Q: The target is a GNAT family acetyltransferase from Lachnospiraceae: MVIERSWFYHLDHYEYGEAFYGSFRSVYYRLGVEPLKNMHWIPVDEREPHTLRAYVWKGPKAFSTTNEEKSFRDFPYTEEGLEEAVRWIDSQCEDAPPLKLMDE

The starting nanobody, numbered sequentially along its chain, is: QLQLQESGPGLVKPSETLSLTCTVSGGSVSSDKYFWGWIRQPPGKGLEWIGHILRGENTFYNPSLENRVTISVDTSKNQFSLKLSSVTAADTAVYYCARSELGNGDYDHRGQGTLVTVSS

Predicted complex (target, then binder):
């Protein structure tokens, strides 16, 4: 296990539309509400359908600029779904090769 | 006692890469316990978190900067480093290296800081 649940935001924080970003070796990841937007001020029973979405891609480029394919999975917006999302990210990092740095 | 010391050029040209090194004494950058990070304070503004690294291999970057940031560890020199590419005048700031046990921006030690000016 190389990705720990304790690093990630509490569930309620994701409703602000802030995603959590990190990396392990060559694997980069992002976890956020999907669609990624601030829904905090919307009453719970009026919110549009949404999930927790985890992305992984090969670094070192950022989510918005990478040319690498982004894999993703959706999870229920619940405490259990959040734990599942973190476990999935961990599984994607388990065999990650070292990051090959560009010219220094 | 733990000490953190920033080093690197104080002047960087626009579009180039800002490169800083933090030398750690009285502790180990290879510790499993600590996040090793960089923060900065632009003139007249508050502190901005840049990113940190755990166990030399887990990196966490401020998403507004992540396209341009690389943090790495050199365990043989007991150092960790910041590279910030494609700098502009907005990157002029005092840069600090720092240590955190929790990885939540709650730094228990910080260097003195080094001013980096981005100027043509």
């Amino acid at each position: 296990m190389v990705i720990e649940r304790s690093w990630f935001y509490h569930l309620d924080h994701y409703e602000y539309g802030e995603a959590f970003y990190g990396s392990f070796r060559s694997v980069y990841y992002r976890l956020g509400v999907e669609p990624l937007k601030n829904m905090h001020w919307i009453p719970v029973d009026e919110r549009e359908p949404h999930t927790l979405r985890a992305y992984v891609w090969k670094g070192p480029k950022a989510f918005s600029t990478t040319n690498e394919e982004k894999s993703f999975r959706d999870f229920p917006y619940t405490e259990e779904g959040l734990e599942e999302a973190v476990r999935w990210i961990d599984s994607q990092c388990e065999d990650a090769p070292p990051l090959k740095l560009m010219d220094e | 006692q733990l000490q953190l010391q920033e080093s690197g050029p104080g002047l960087v040209k626009p579009s180039e890469t800002l490169s800083l090194t933090c030398t750690v004494s009285g502790g180990s950058v290879s510790s499993d316990k600590y996040f090793w990070g960089w923060i900065r304070q632009p003139p007249g503004k508050g502190l901005e978190w840049i990113g940190h690294i755990l166990r030399g291999e887990n990196t966490f970057y401020n998403p507004s900067l992540e396209n341009r940031v690389t943090i790495s560890v050199d365990t043989s020199k007991n150092q960790f480093s910041l590279k910030l590419s494609s700098v502009t005048a907005a990157d002029t700031a005092v840069y600090y290296c720092a240590r955190s046990e929790l990885g939540n921006g709650d730094y228990d030690h910080r260097g003195q800081g080094t001013l980096v000016t981005v100027s043509s």

A: All structures and outcomes here are computed predictions, with no binding measurements behind them.

Q: The first trial mutates the binder's asparagine 58 to histidine in CDR2 and asparagine 104 to tyrosine in CDR3. What happens?

A: Asn58 rests against target Trp7, while Asn104 has no lasting contact. The pair is predicted to be advantageous and becomes the baseline. His58 touches target Val2, Trp7 and Phe24 and hydrogen-bonds to Val2's backbone, though binder Thr59 loses a hydrogen bond to target Ser23. Tyr104 makes no stable contact, so histidine's polar ring is the likelier contributor, but neither mutation is isolated.

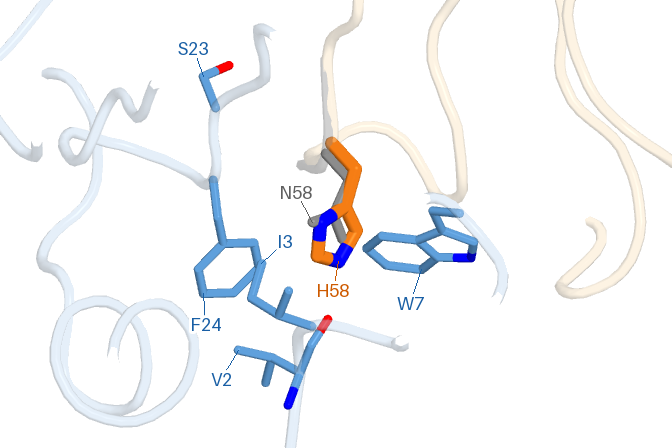
Asparagine 58 to histidine, with the old side chain gray, the new orange, and target residues including Val2, Trp7 and Phe24 blue. Dashes in these pictures mark polar contacts in a single prediction; some don't hold up in repeat predictions, and the text doesn't count them.

Q: What about histidine 58 to valine, at those same contacts?

A: It is predicted to be severely damaging, leaving no reliable pose. Valine probably lacks the reach, and its side chain cannot hydrogen-bond.

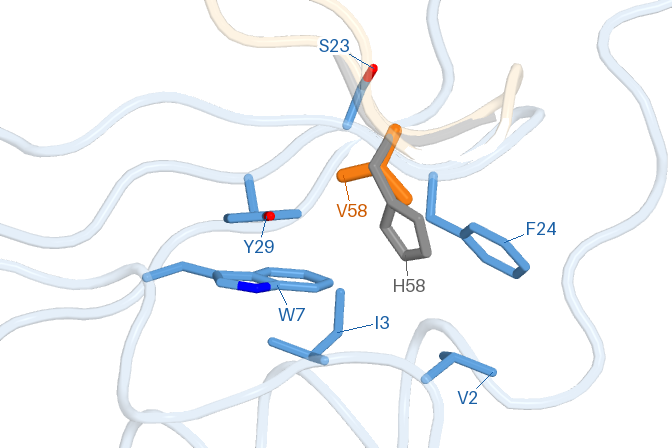
Histidine 58 to valine, overlaid on the earlier pose near target Val2, Trp7 and Phe24.

Q: And leucine 54 to isoleucine, in CDR2?

A: Leu54 leans on target Trp7. The swap is predicted to be highly damaging, and no convincing complex forms. Branching nearer the backbone may fit poorly here.

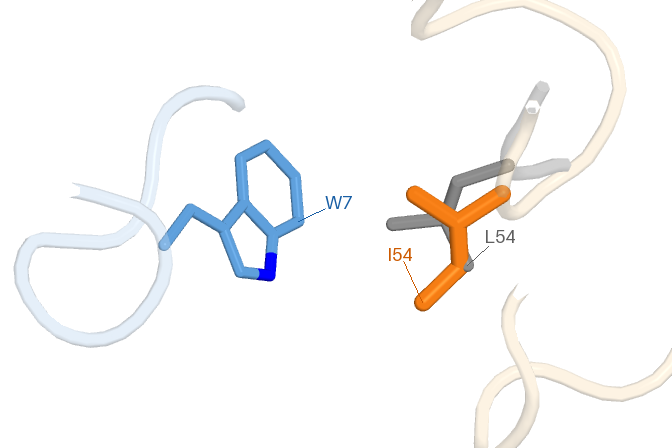
Leucine 54 to isoleucine beside target Trp7.

Q: How about leucine 54 to histidine with phenylalanine 60 to histidine?

A: Both CDR2 residues touch target Trp7, and Phe60 also meets target Phe20 and Gly22. This is predicted to be very damaging. Both histidines still reach Trp7, and hydrogen bonds appear from binder His60, Tyr61 and Tyr104 to target Tyr29, Tyr21 and Trp7 respectively, while binder Asn67 leaves target Thr65. The new bonds apparently cannot replace hydrophobic packing.

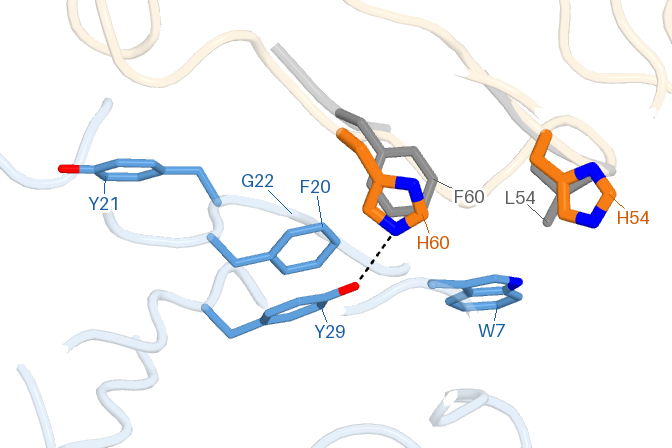
Leucine 54 and phenylalanine 60 to histidine near target Trp7, Phe20 and Tyr29.

Q: Threonine 59 to valine with phenylalanine 60 to tyrosine?

A: Thr59, in CDR2, bonds to target Ser23 through backbone and side chain; Phe60 lies against target Trp7 and Phe20. The combination is predicted to be strongly damaging, with no dependable pose. Tyrosine's hydroxyl may suit that hydrophobic patch poorly, though the effects are not separated.

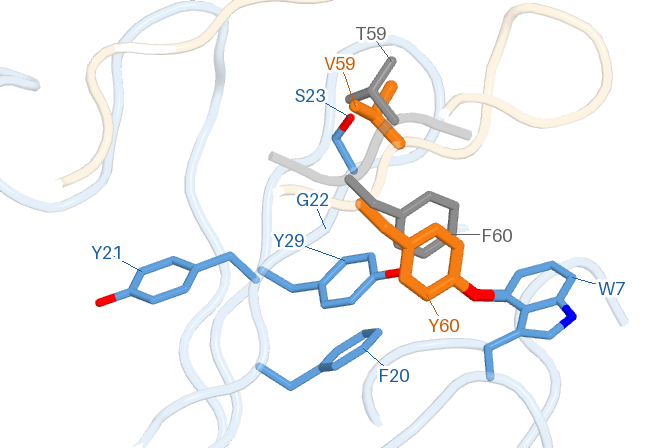
Threonine 59 to valine and phenylalanine 60 to tyrosine near target Trp7, Phe20 and Ser23.

Q: What does histidine 58 to methionine do?

A: Replacing the ring against target Val2, Trp7 and Phe24 is predicted to be severely damaging. The binder's placement becomes uncertain, suggesting that a flexible hydrophobic chain is no substitute.

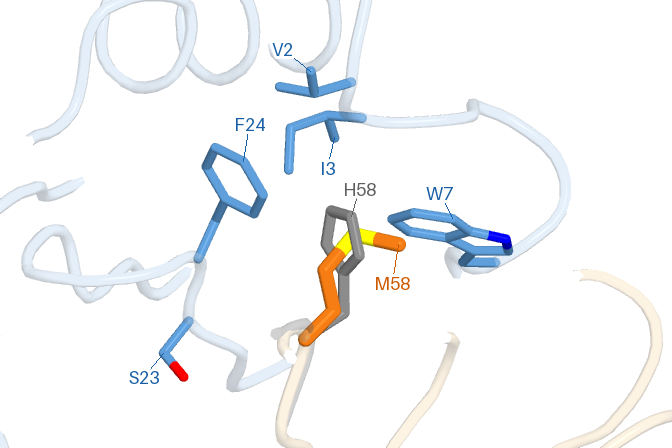
Histidine 58 to methionine, overlaid on the earlier pose near target Val2, Trp7 and Phe24.

Q: And leucine 54 to isoleucine with histidine 58 to asparagine, both touching target Trp7?

A: Together they are predicted to be highly damaging. Both keep that contact, but Asn58 loses target Val2 and Phe24, a plausible cost. Binder Arg55 adds packing against target Glu4 and Trp7, and Thr59 regains its lost bond, without making up the difference.

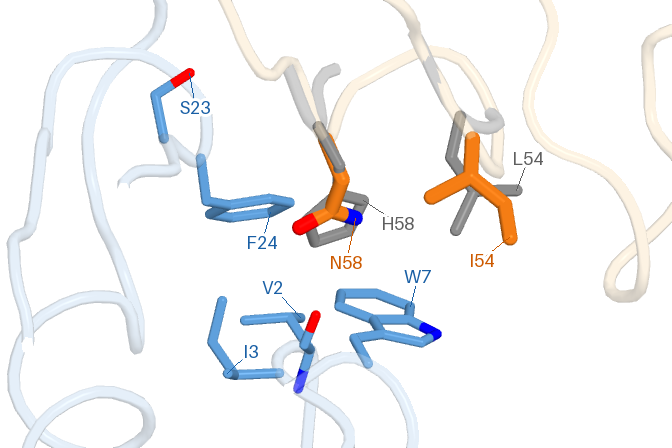
Leucine 54 to isoleucine and histidine 58 to asparagine near target Val2, Trp7 and Phe24.

Q: Histidine 58 to asparagine with glycine 105 to arginine?

A: His58 bonds to target Val2; Gly105, in CDR3, has no persistent contact. This trial is predicted to be very damaging and yields no credible pose. Losing histidine may suffice, so arginine's share is unclear.

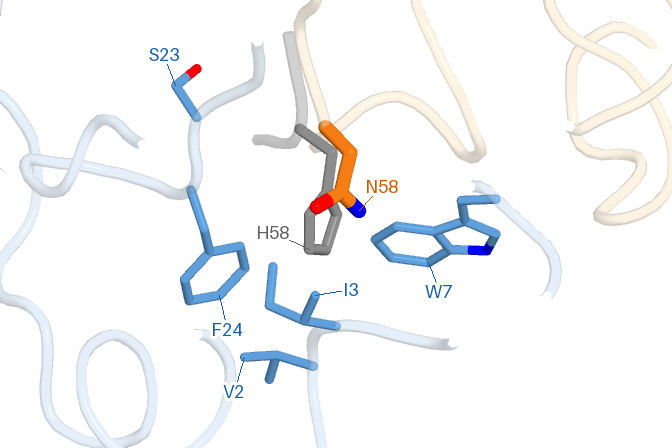
Histidine 58 to asparagine near target Val2, Trp7 and Phe24.

Q: What about arginine 55 to glycine with threonine 59 to valine?

A: Arg55, in CDR2, forms a salt bridge with target Glu4, and Thr59 bonds to target Ser23. The pair is predicted to be advantageous and joins the baseline. The bridge, the hydroxyl bond and binder Asn67's contacts with target Thr65 disappear. Val59 keeps the backbone bond, while binder Tyr61 settles against target Tyr21 and Gly22, pairing backbones with Tyr21. Glycine's flexibility or valine's preference for strands may encourage that pairing.

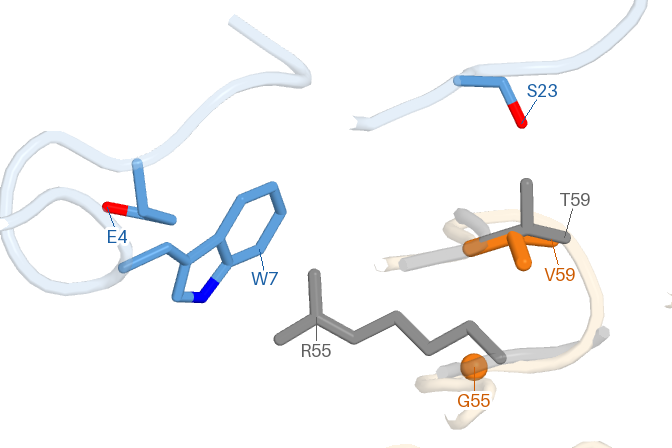
Arginine 55 to glycine and threonine 59 to valine near target Glu4, Trp7 and Ser23.

Q: Glutamate 57 to aspartate with phenylalanine 60 to serine?

A: Glu57, in CDR2, touches target Phe24 and forms a salt bridge with target Arg25; Phe60 covers target Trp7 and Phe20. The result is predicted to be severely damaging, with the pose unresolved. Either shorter side chain could fall short of its partners.

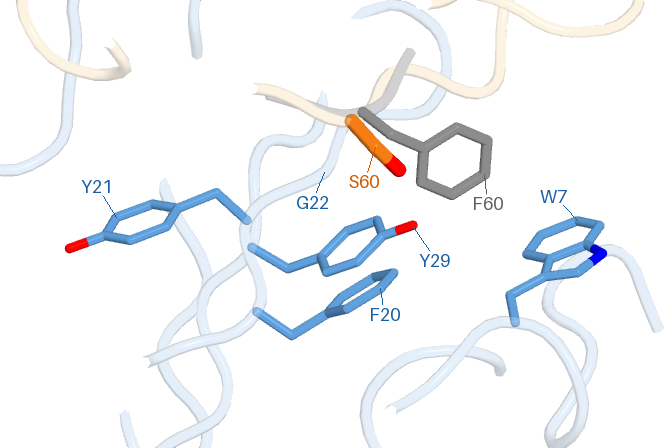
Phenylalanine 60 to serine, overlaid on the earlier pose near target Trp7 and Phe20.

Q: And glutamate 57 to phenylalanine with tyrosine 61 to phenylalanine?

A: Glu57 pairs with target Arg25. Tyr61, also in CDR2, touches target Tyr21, Gly22 and Tyr28 and hydrogen-bonds to target Ser23. These mutations are predicted to be strongly damaging. No trustworthy pose emerges, perhaps because a charge and a hydroxyl both go.

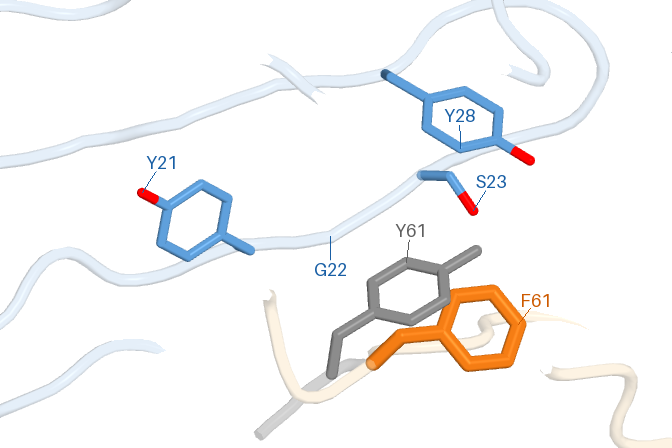
Tyrosine 61 to phenylalanine near target Tyr21, Ser23 and Tyr28.

Q: How does histidine 58 to tryptophan fare among target Val2, Trp7 and Phe24?

A: It is predicted to be highly damaging, without a well-defined complex. The double ring is probably too bulky.

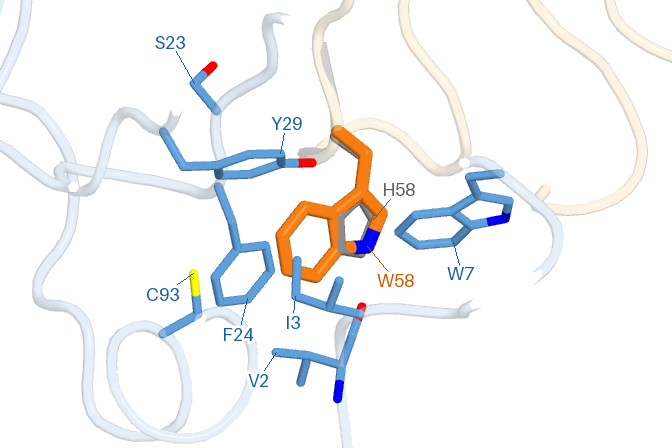
Histidine 58 to tryptophan, overlaid on the earlier pose near target Val2, Trp7 and Phe24.

Q: Histidine 58 to phenylalanine with valine 59 to threonine?

A: The old residues bond to the backbones of target Val2 and Ser23, respectively. Changing both is predicted to be very damaging, and the pose is uncertain. Phenylalanine's ring cannot make histidine's hydrogen bond, though threonine may contribute too.

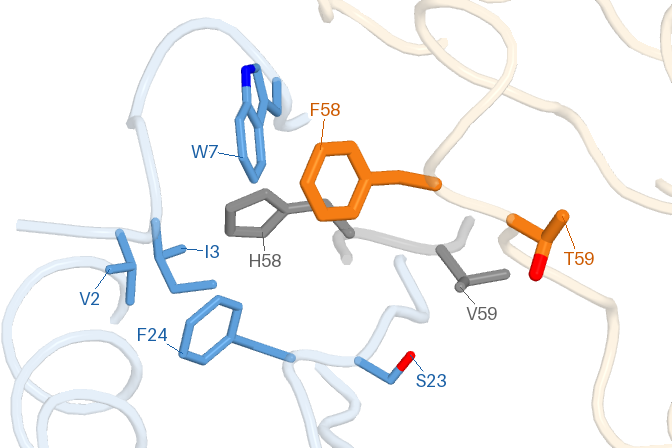
Histidine 58 to phenylalanine and valine 59 to threonine near target Val2, Trp7 and Ser23.

Q: What about tyrosine 61 to tryptophan, where the binder bonds to target Tyr21 and Ser23?

A: This is predicted to be damaging. Trp61 packs along the same strand but loses both hydrogen bonds, and the binder's framework Glu66 lets go of target Ala62 and Phe63. The larger ring may push the chains out of alignment.

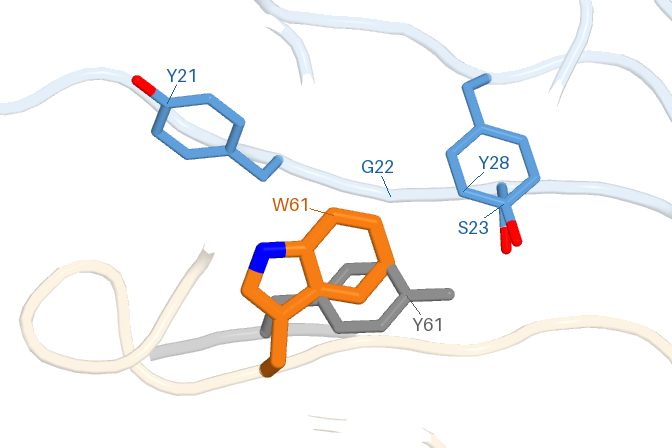
Tyrosine 61 to tryptophan near target Tyr21, Ser23 and Tyr28.

Q: Histidine 58 to asparagine with valine 59 to threonine?

A: Reverting these partners of target Val2 and Ser23 is predicted to be severely damaging. No reliable arrangement remains, suggesting that binder Gly55 and Tyr104 cannot sustain the gains by themselves.

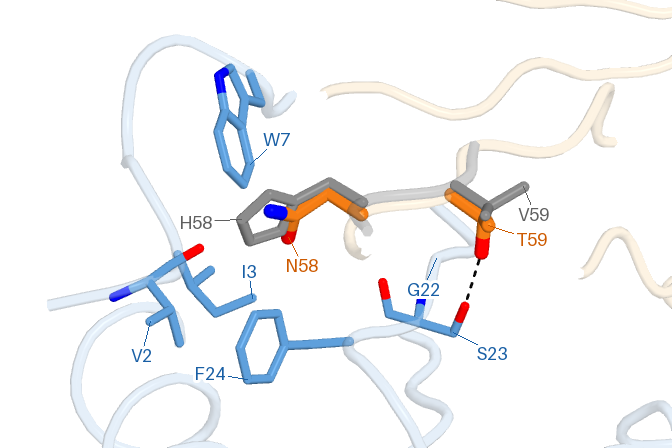
Histidine 58 to asparagine and valine 59 to threonine near target Val2, Trp7 and Ser23.

Q: And leucine 54 to isoleucine with valine 59 to isoleucine?

A: Leu54 meets target Trp7, and Val59 pairs with target Ser23. The combination is predicted to be tolerated, about level with the baseline, which stays. Both contacts persist, while binder Tyr61 loses target Tyr28. Since Ile54 alone is damaging in an earlier baseline, Ile59 may be offsetting it.

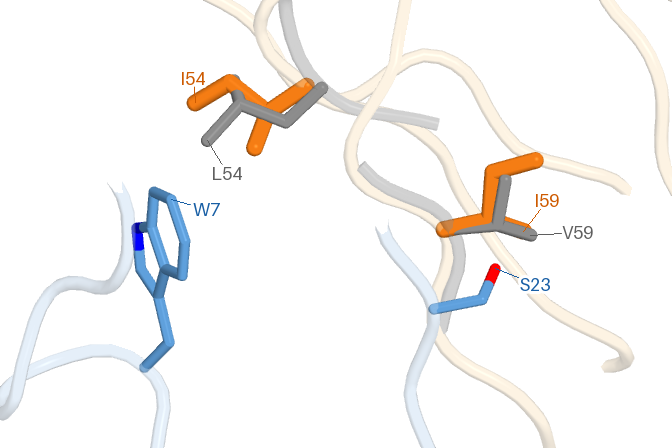
Leucine 54 and valine 59 to isoleucine near target Trp7 and Ser23.

Q: What about valine 59 to isoleucine alone, opposite target Ser23?

A: It is predicted to be advantageous and becomes the baseline. The backbone bond remains and binder Tyr61 again loses target Tyr28, so the contacts do not explain the gain.

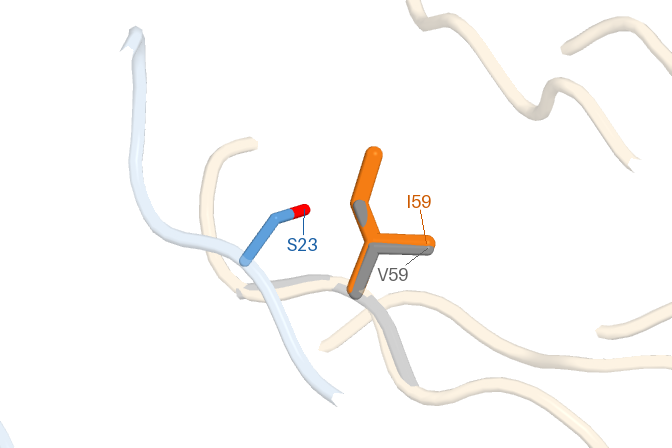
Valine 59 to isoleucine beside target Ser23.

Q: Which design is best overall?

A: It combines arginine 55 to glycine, asparagine 58 to histidine, threonine 59 to isoleucine and asparagine 104 to tyrosine. It is predicted to be far better than the start, with a confidently modelled interface: QLQLQESGPGLVKPSETLSLTCTVSGGSVSSDKYFWGWIRQPPGKGLEWIGHILGGEHIFYNPSLENRVTISVDTSKNQFSLKLSSVTAADTAVYYCARSELGYGDYDHRGQGTLVTVSS

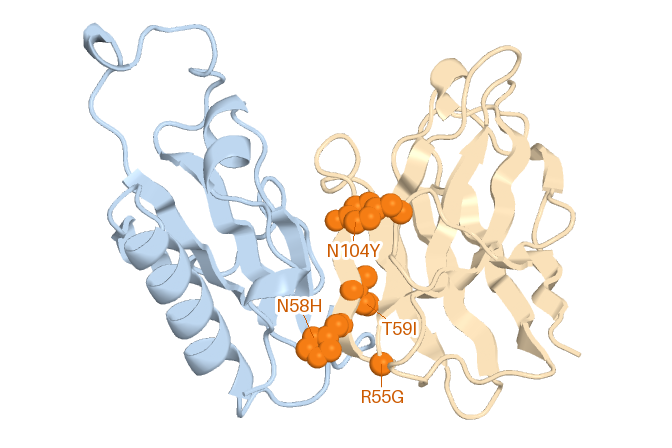
The final complex, with the target pale blue, the binder pale orange and mutated side chains as orange spheres.

Q: What does this target want from a binder?

A: The predictions favor a CDR2 that pairs backbones with the target strand, through binder Ile59 at target Ser23 and binder Tyr61 at target Tyr21. Isoleucine is preferred over valine at 59. Binder His58 supplies a compact ring that both packs and hydrogen-bonds, while Leu54 and Phe60 give target Trp7 hydrophobic cover. At the edges, binder Glu57 offers a negative charge to target Arg25, and framework Pro63 and Glu66 rest against target Tyr21.

The salt bridge to target Glu4 appears dispensable, and CDR3 shows no clear role. The predictions argue against replacing binder His58, against isoleucine at 54 and against tryptophan at 61. Polar side chains at 60 and replacements for Glu57 also look unfavorable, though that evidence comes only from paired mutations.